# Designing a nanobody against an InsJ-like helix-turn-helix protein

The target is the insertion element IS150 protein InsJ-like helix-turn-helix domain-containing protein from Hyphomicrobiales.

Target sequence: MNIHKNARLTPLRREEMALLVIEGGRSKAHAARTYGVSPKIVARWVERYKTEGSKGMADRCHGPRSCRV

Starting nanobody, numbered sequentially along its chain: QVQLQESGGGLVQAGGSLRLSCKASGILFSFASMTWYRQAPGKERELVALILPDGFTFTVDSVKGRFTISRDNVQNTVYLEMNNLKPEDTAVYYCNAWDRSSNRDYWGQGTQVTVSS

The two are predicted to dock like this:
Amino acid sequence: MNIHKNARLTPLRREEMALLVIEGGRSKAHAARTYGVSPKIVARWVERYKTEGSKGMADRCHGPRSCRV
Amino acid sequence: QVQLQESGGGLVQAGGSLRLSCKASGILFSFASMTWYRQAPGKERELVALILPDGFTFTVDSVKGRFTISRDNVQNTVYLEMNNLKPEDTAVYYCNAWDRSSNRDYWGQGTQVTVSS
């Protein structure tokens, strides 16, 4: 199975993941295993939550090439 | 077919207690992350509490010490024990099951909790 093709999280899961690290005391490595993503992806969403809150969890599309599925 | 069925909502006076239940069928329950969200009228849906397959629990600060999430893997049910309820807890409470391997979410239809002063 190619799990990388299906690793994209919804905005709600991104927010949950970020809050588990920020408020819940989980390491980025533990959160990565929980959500099936890399620790680098965890770090990205944690930092975006810190700067933009819940609104930063949405997908960003600026045109067809800027929006990945 | 996956189904989540919430129950236990209702009208309660401030300071009171309720226990919400969410029974799941059609999933490998012991491998699912189970989450409670709530949505008050005119507000965004917000996380309340979650319980991971390994038993780790998390509750948001606004309800910490008042709400407790637990799961029963024999009954395929997740619970939210709500104590010392306040009017600001008034919302529709939604149960969510997340299966990481398929990255699929399943939602219940919600149960209304109304806390009167």

Every structure and binding outcome here is computed, and none has been measured.

## F58M

The binder's F58, in CDR2, rests against target L19, L20, E23 and G24. How does F58M look for binding?

Promising: predicted binding improves, and this becomes the baseline. M58 keeps those contacts except E23, whose backbone now hydrogen-bonds to binder K64. Flexible methionine may fit this surface better than a rigid ring.

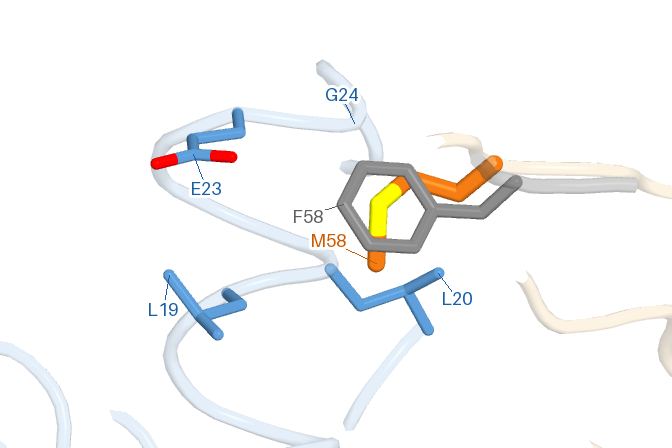
F58M beside target L19, L20, E23 and G24, with the old side chain gray, the new one orange and the target blue. These views use one predicted model apiece and draw its polar contacts as dashes; the description keeps to bonds found in a majority of the models.

## D54T/R100H

Binder D54 forms a salt bridge with target R26, while binder R100 touches target Y35 and hydrogen-bonds to the R33 backbone. Would D54T/R100H disrupt binding?

Yes, severely, in the prediction, so the baseline stays. No reliable complex emerges. Threonine cannot replace the salt bridge, but either change could be responsible.

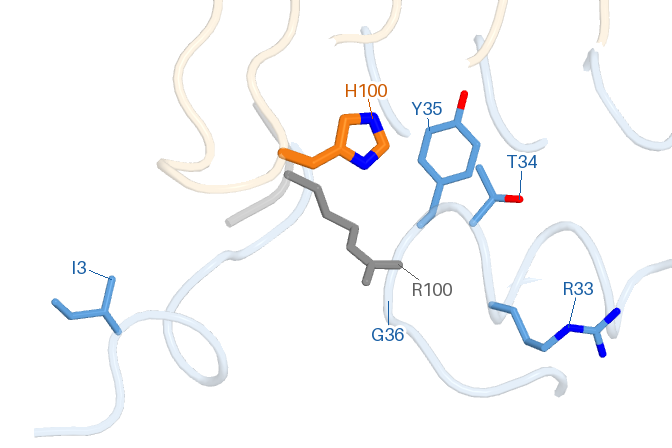
R100H near target R33, T34 and Y35.

## R100H/N103D

In CDR3, R100 meets target R33 and Y35, and N103 hydrogen-bonds to the target's R8 backbone. How does R100H/N103D compare with the baseline?

It is predicted to bind better, and both changes are kept. H100 lies against target T34 and hydrogen-bonds to its backbone, D103 has no steady partner, and binder Y37 loses its bond to target R13. Neither change earns separate credit, but histidine's acceptability here points to D54T as the earlier problem.

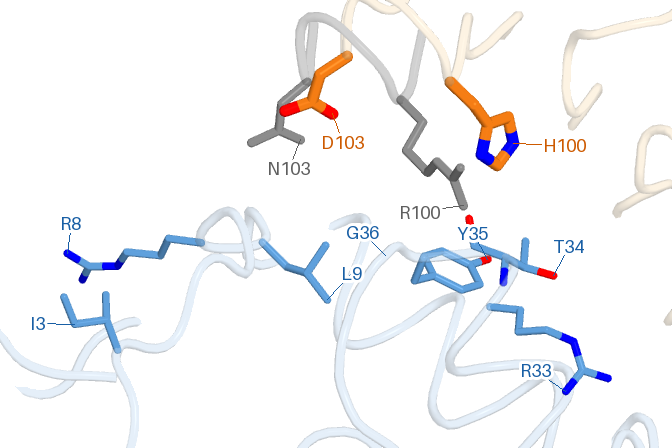
R100H/N103D near target R8, R33, T34 and Y35.

## S33T/L52A

Binder S33 has no steady target contact, whereas L52 sits against target L20 and T34. What consequence does S33T/L52A have?

Predicted binding becomes far weaker, and the pair is dropped. The complex cannot be modelled with confidence. Alanine may leave a hollow where leucine was, though S33T could also contribute.

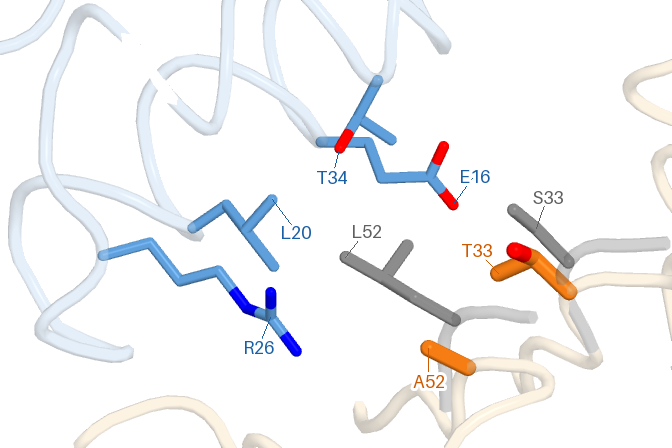
S33T/L52A near target E16, L20, R26 and T34.

## L28I

L28, in CDR1, makes no lasting contact with the target. True or false: the L28I variant binds less tightly than the baseline.

False; computed binding is roughly equal, and leucine stays. I28 also finds no partner, which probably explains the indifference.

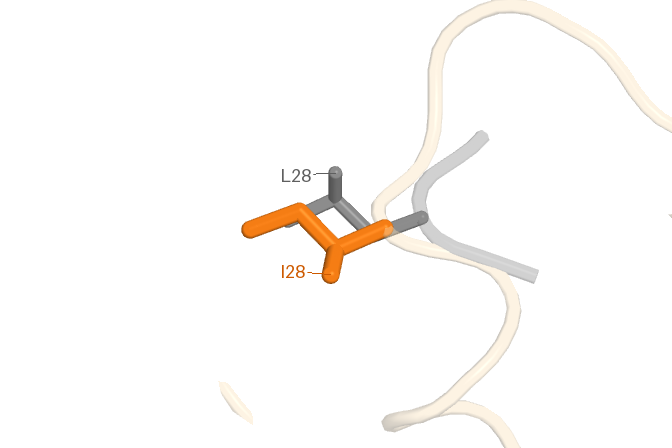
L28I, with no target residue close enough to draw.

## S30R/S33T

Neither of these CDR1 serines steadily touches the target. Suppose S30R/S33T were present: would the nanobody become a poorer binder?

Yes, a poorer one by prediction, so both serines stay. R30 and T33 make no steady contacts either, leaving the loss unexplained.

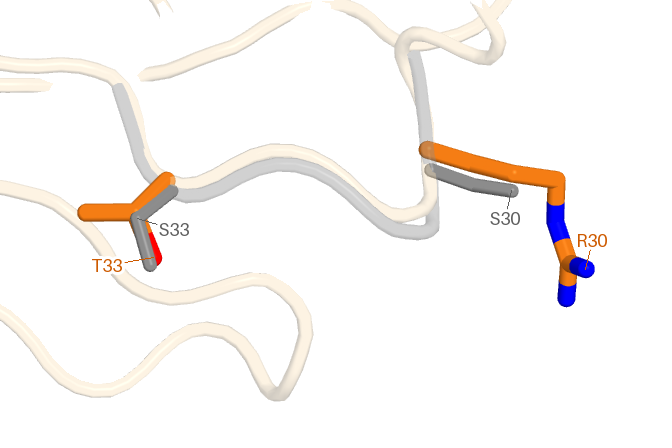
S30R/S33T, with no target residue within drawing range.

## L52A

Binder L52 nestles against target L20 and T34. How does L52A look on its own?

Very poor: predicted binding deteriorates sharply, and leucine is retained. Again there is no trustworthy pose, so this change suffices without S33T. Leucine's nonpolar bulk probably fills a space that alanine cannot.

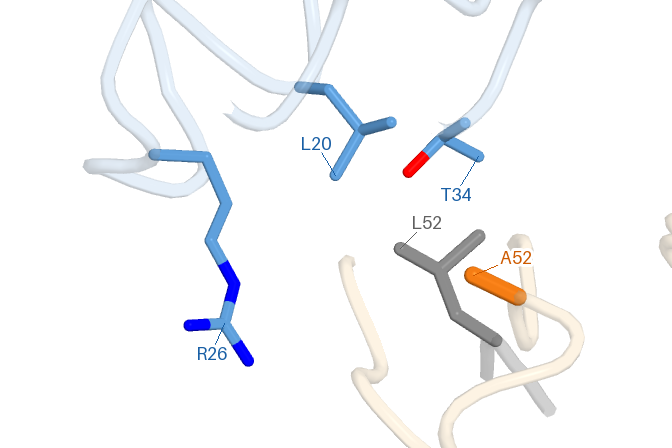
L52A near target L20, R26 and T34.

## M58F

Binder M58 covers target L19, L20 and G24. Would M58F disrupt binding in the present baseline?

Yes, modelled binding weakens, and methionine stays. The ring regains contact with target E23 while binder K64 loses its hydrogen bond to that backbone. This mirrors the first variant and suggests that phenylalanine hinders K64's approach.

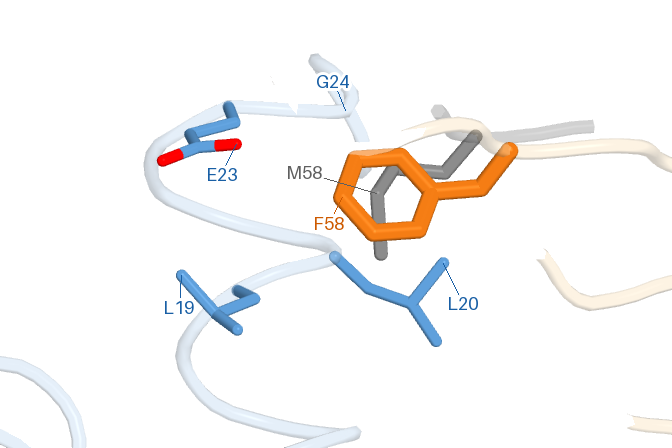
M58F beside target L19, L20, E23 and G24.

## D54Q

Binder D54 pairs with the positive charge of target R26. How does D54Q measure up to the baseline?

It is expected to underperform badly and is set aside. Q54 has no steady contact, binder M58 leaves target L20, and K64's bond to target E23 disappears. The missing salt bridge probably helped position CDR2.

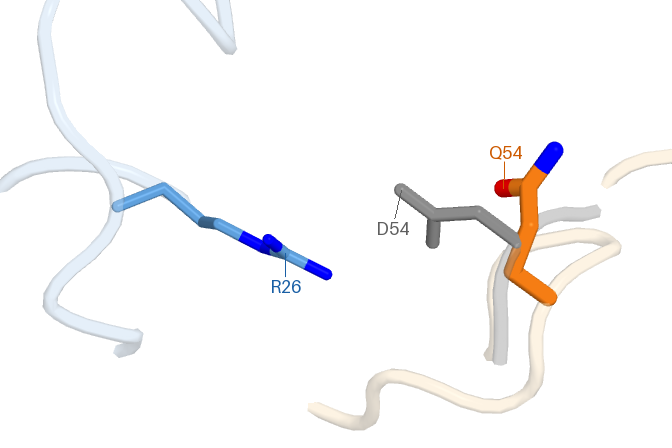
D54Q beside target R26.

## F29S/G55D

Binder F29 and G55 both lack steady target partners. What does F29S/G55D do to binding?

Essentially nothing in the prediction, and the baseline stands. Neither S29 nor D55 engages the target, so the added acid apparently gains nothing, even next to position 54.

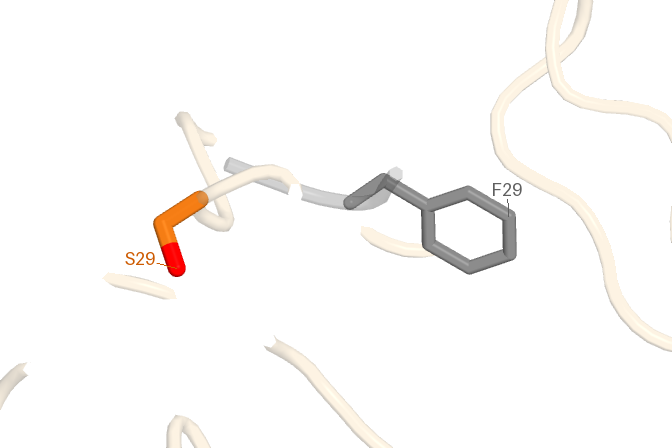
F29S, with the old binder laid onto the new pose and no target residue close enough to draw.

## F56W

Binder F56 leans on target L20, G24 and R26. True or false: F56W binds less tightly than the baseline.

False; it is predicted to bind more tightly and is adopted. W56 stays against R26 and hydrogen-bonds to the G24 backbone, plausibly through the ring NH that phenylalanine lacks. Target E23 gains contact with binder M58 and a salt bridge with K64 but loses its bond to D61's backbone. Binder L50 also leaves target E16.

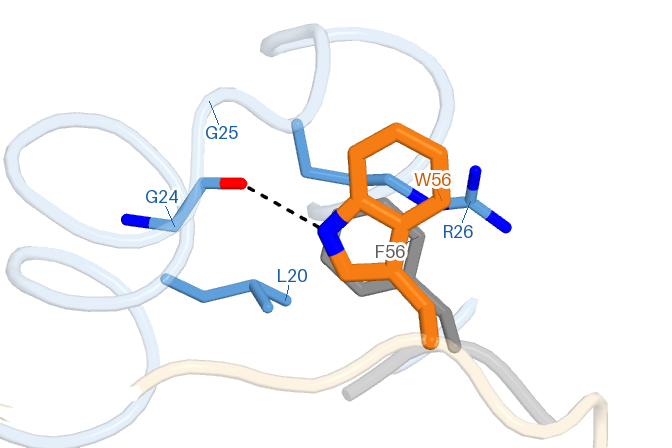
F56W near target L20, G24, G25 and R26.

## L50F/L52M

Both binder leucines now press on target L20. Suppose L50F/L52M were present: would binding be poorer?

Yes, far poorer as modelled, and the leucines stay. No dependable pose results. Both replacements are hydrophobic, so shape is the likely difficulty, though it could lie at either position.

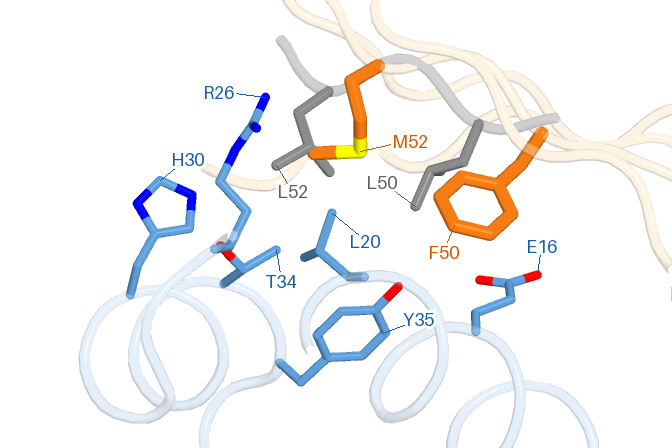
L50F/L52M near target E16, L20, T34 and Y35.

## W56L

Binder W56 lies against target R26 and hydrogen-bonds to the G24 backbone. How does W56L look?

Very poor, with a large predicted loss, so tryptophan remains. L56 still touches R26 but cannot make the hydrogen bond. Binder L50 and L52 lose target L20, and D54 loses its salt bridge. An aromatic ring here may brace the surrounding loop.

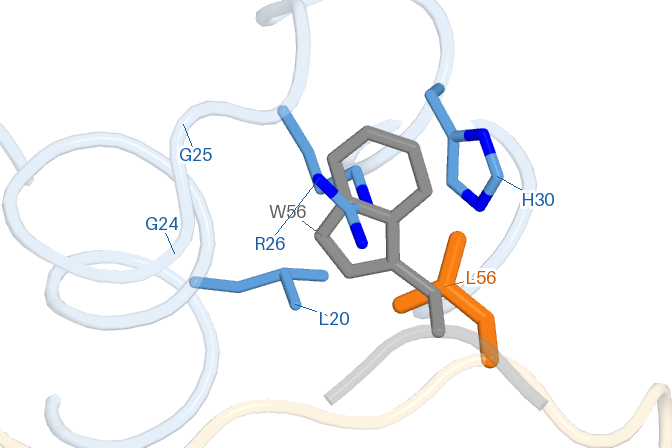
W56L near target L20, G24 and R26.

## T35Q/T57P

Binder T35 only grazes target E16, and binder T57 just brushes target G24. Would T35Q/T57P disrupt binding?

No, it enhances predicted binding, and both changes join the baseline. Q35 settles against E16, while P57 remains marginal. Binder L50 shifts from target L20 to E16, and binder L47 and D105 lose contact with target L19 and R13, respectively. Glutamine's reach or proline's rigidity may help, but their effects are not separated.

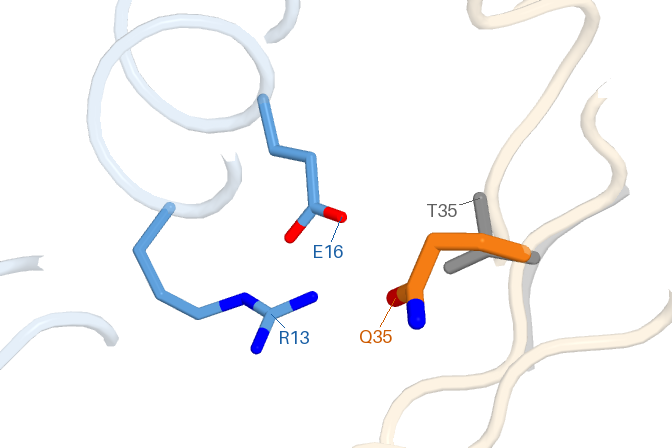
T35Q near target R13 and E16.

## L50I/W98F

Binder L50 touches target E16, and W98 lies against target R13 and Y35. How does L50I/W98F compare with the baseline?

It probably matches it in predicted binding, and is not adopted. I50 reaches both E16 and L20, while F98 keeps R13 and leaves Y35 to binder H100. Binder M58's contact and K64's salt bridge with target E23 disappear. Gains and losses may cancel.

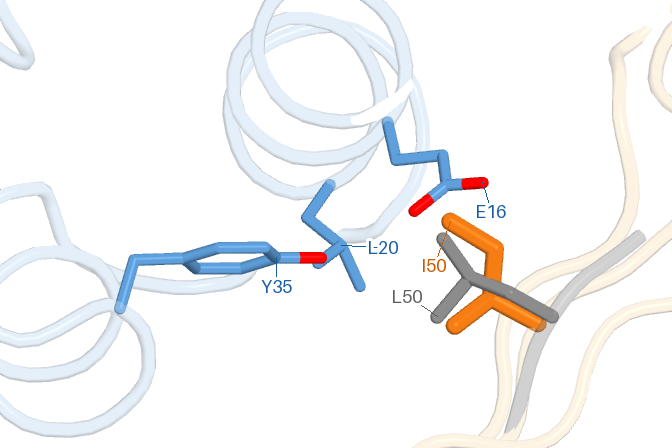
L50I near target E16, L20 and Y35.

## D54W

Binder D54 still holds its salt bridge to target R26. What consequence does D54W have?

Computed binding becomes far weaker, so aspartate stays. Tryptophan can stack on arginine, yet W54 finds no steady contact, and K64's salt bridge to target E23 goes too. Together with D54Q, this suggests that neither bulk nor polarity replaces the short acid.

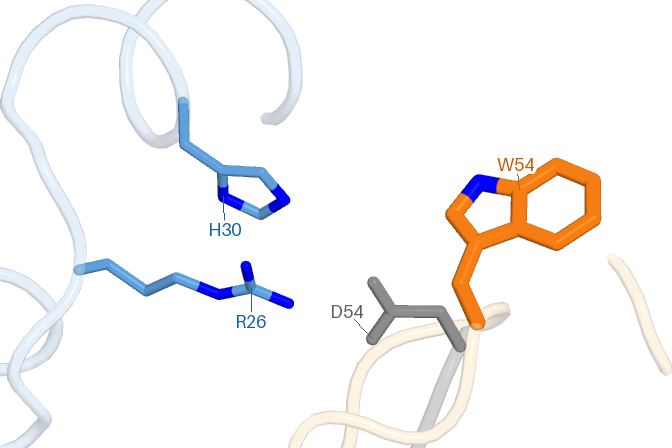
D54W near target R26 and H30.

## Q35K/L50A

Binder Q35 and L50 both rest on target E16. True or false: Q35K/L50A binds less tightly than the baseline.

True, according to the prediction, and the pair is discarded. K35 forms a salt bridge with E16, but A50 loses contact. Target R13 trades a hydrogen bond with binder N96 for a salt bridge with D103. The new charge pairs may not repay the lost packing, although neither change is tested alone.

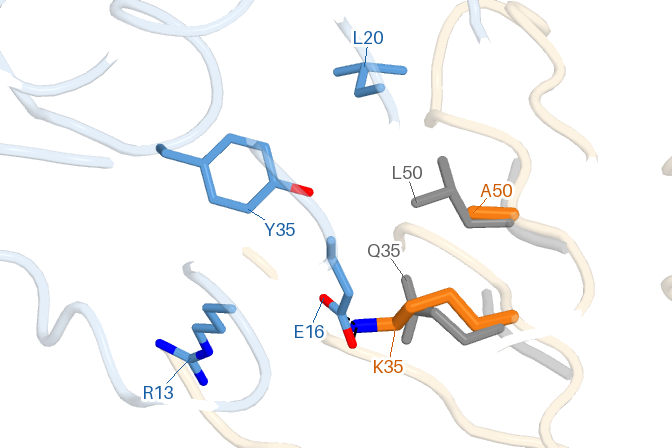
Q35K/L50A near target R13, E16 and L20.

## L50Y/L52M

Binder L50 meets target E16, while L52 meets target L20 and T34. Suppose L50Y/L52M were present: would this be a poorer binder?

Yes, a much poorer one as computed, and the baseline holds. The pose is too uncertain to interpret. Like L50F/L52M, this combines a ring at 50 with methionine at 52, so crowding by the ring and a misfitting methionine both remain possible.

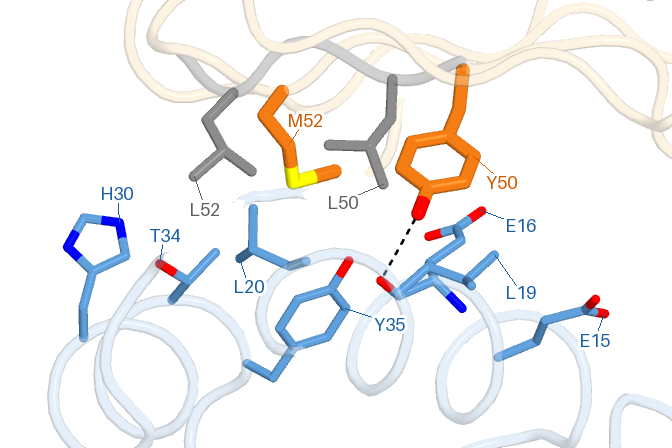
L50Y/L52M near target E16, L19, L20 and T34.

## L50N/W56E

Binder L50 contacts target E16, and W56 engages target G24 and R26. How does L50N/W56E look?

Very poor: predicted binding falls steeply, and neither change is kept. Glutamate might in principle pair with R26, but no convincing complex forms. Losing hydrophobic surface at either position could explain this.

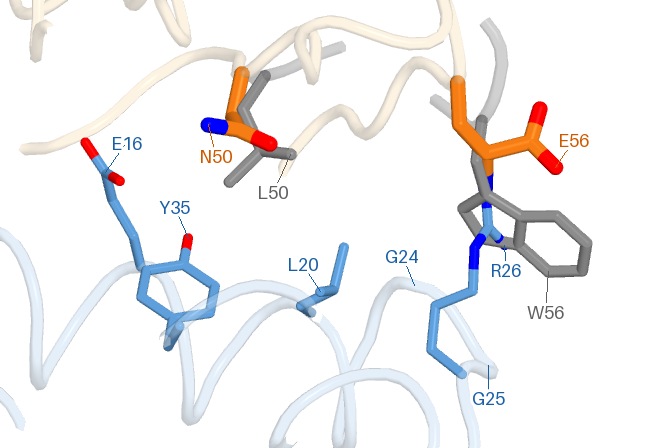
L50N/W56E near target E16, L20, G24 and R26.

## What the predictions favor

The best design carries T35Q/F56W/T57P/F58M/R100H/N103D. It has a confidently modelled interface and is predicted to bind far better than the start.

Final sequence: QVQLQESGGGLVQAGGSLRLSCKASGILFSFASMQWYRQAPGKERELVALILPDGWPMTVDSVKGRFTISRDNVQNTVYLEMNNLKPEDTAVYYCNAWDHSSDRDYWGQGTQVTVSS

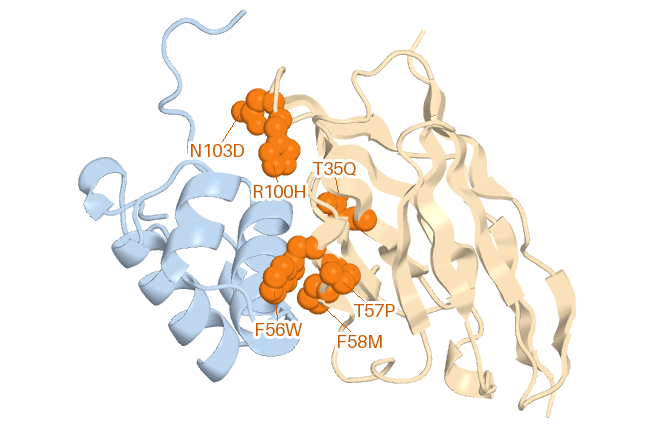
The final complex, with the target pale blue, the binder pale orange and side chains that differ from the start as orange spheres.

The predictions favor a closely fitted CDR2: leucine at 52 against target L20 and T34, aspartate at 54 for R26, tryptophan at 56 for R26 and the G24 backbone, and methionine at 58 over L19, L20, E23 and G24. Framework K64 complements target E23. Position 50 seems to suit a medium-sized branched hydrophobe, leucine or perhaps isoleucine.

Around this core, binder Q35, Y37 and L47 meet target E16, and Y37 and W107 cover target L12. Binder N96 hydrogen-bonds to target R13, with aromatic W98 against R13 and Y35. Binder H100 touches target T34, and D103 touches K5 in the final model. Q35/P57 and H100/D103 are supported only as pairs.

The models argue against shrinking L52, removing the acid at 54 or giving up the ring at 56. They also disfavor pairing an aromatic at 50 with methionine at 52, and changes at binder positions 28 to 33 bring no predicted gain.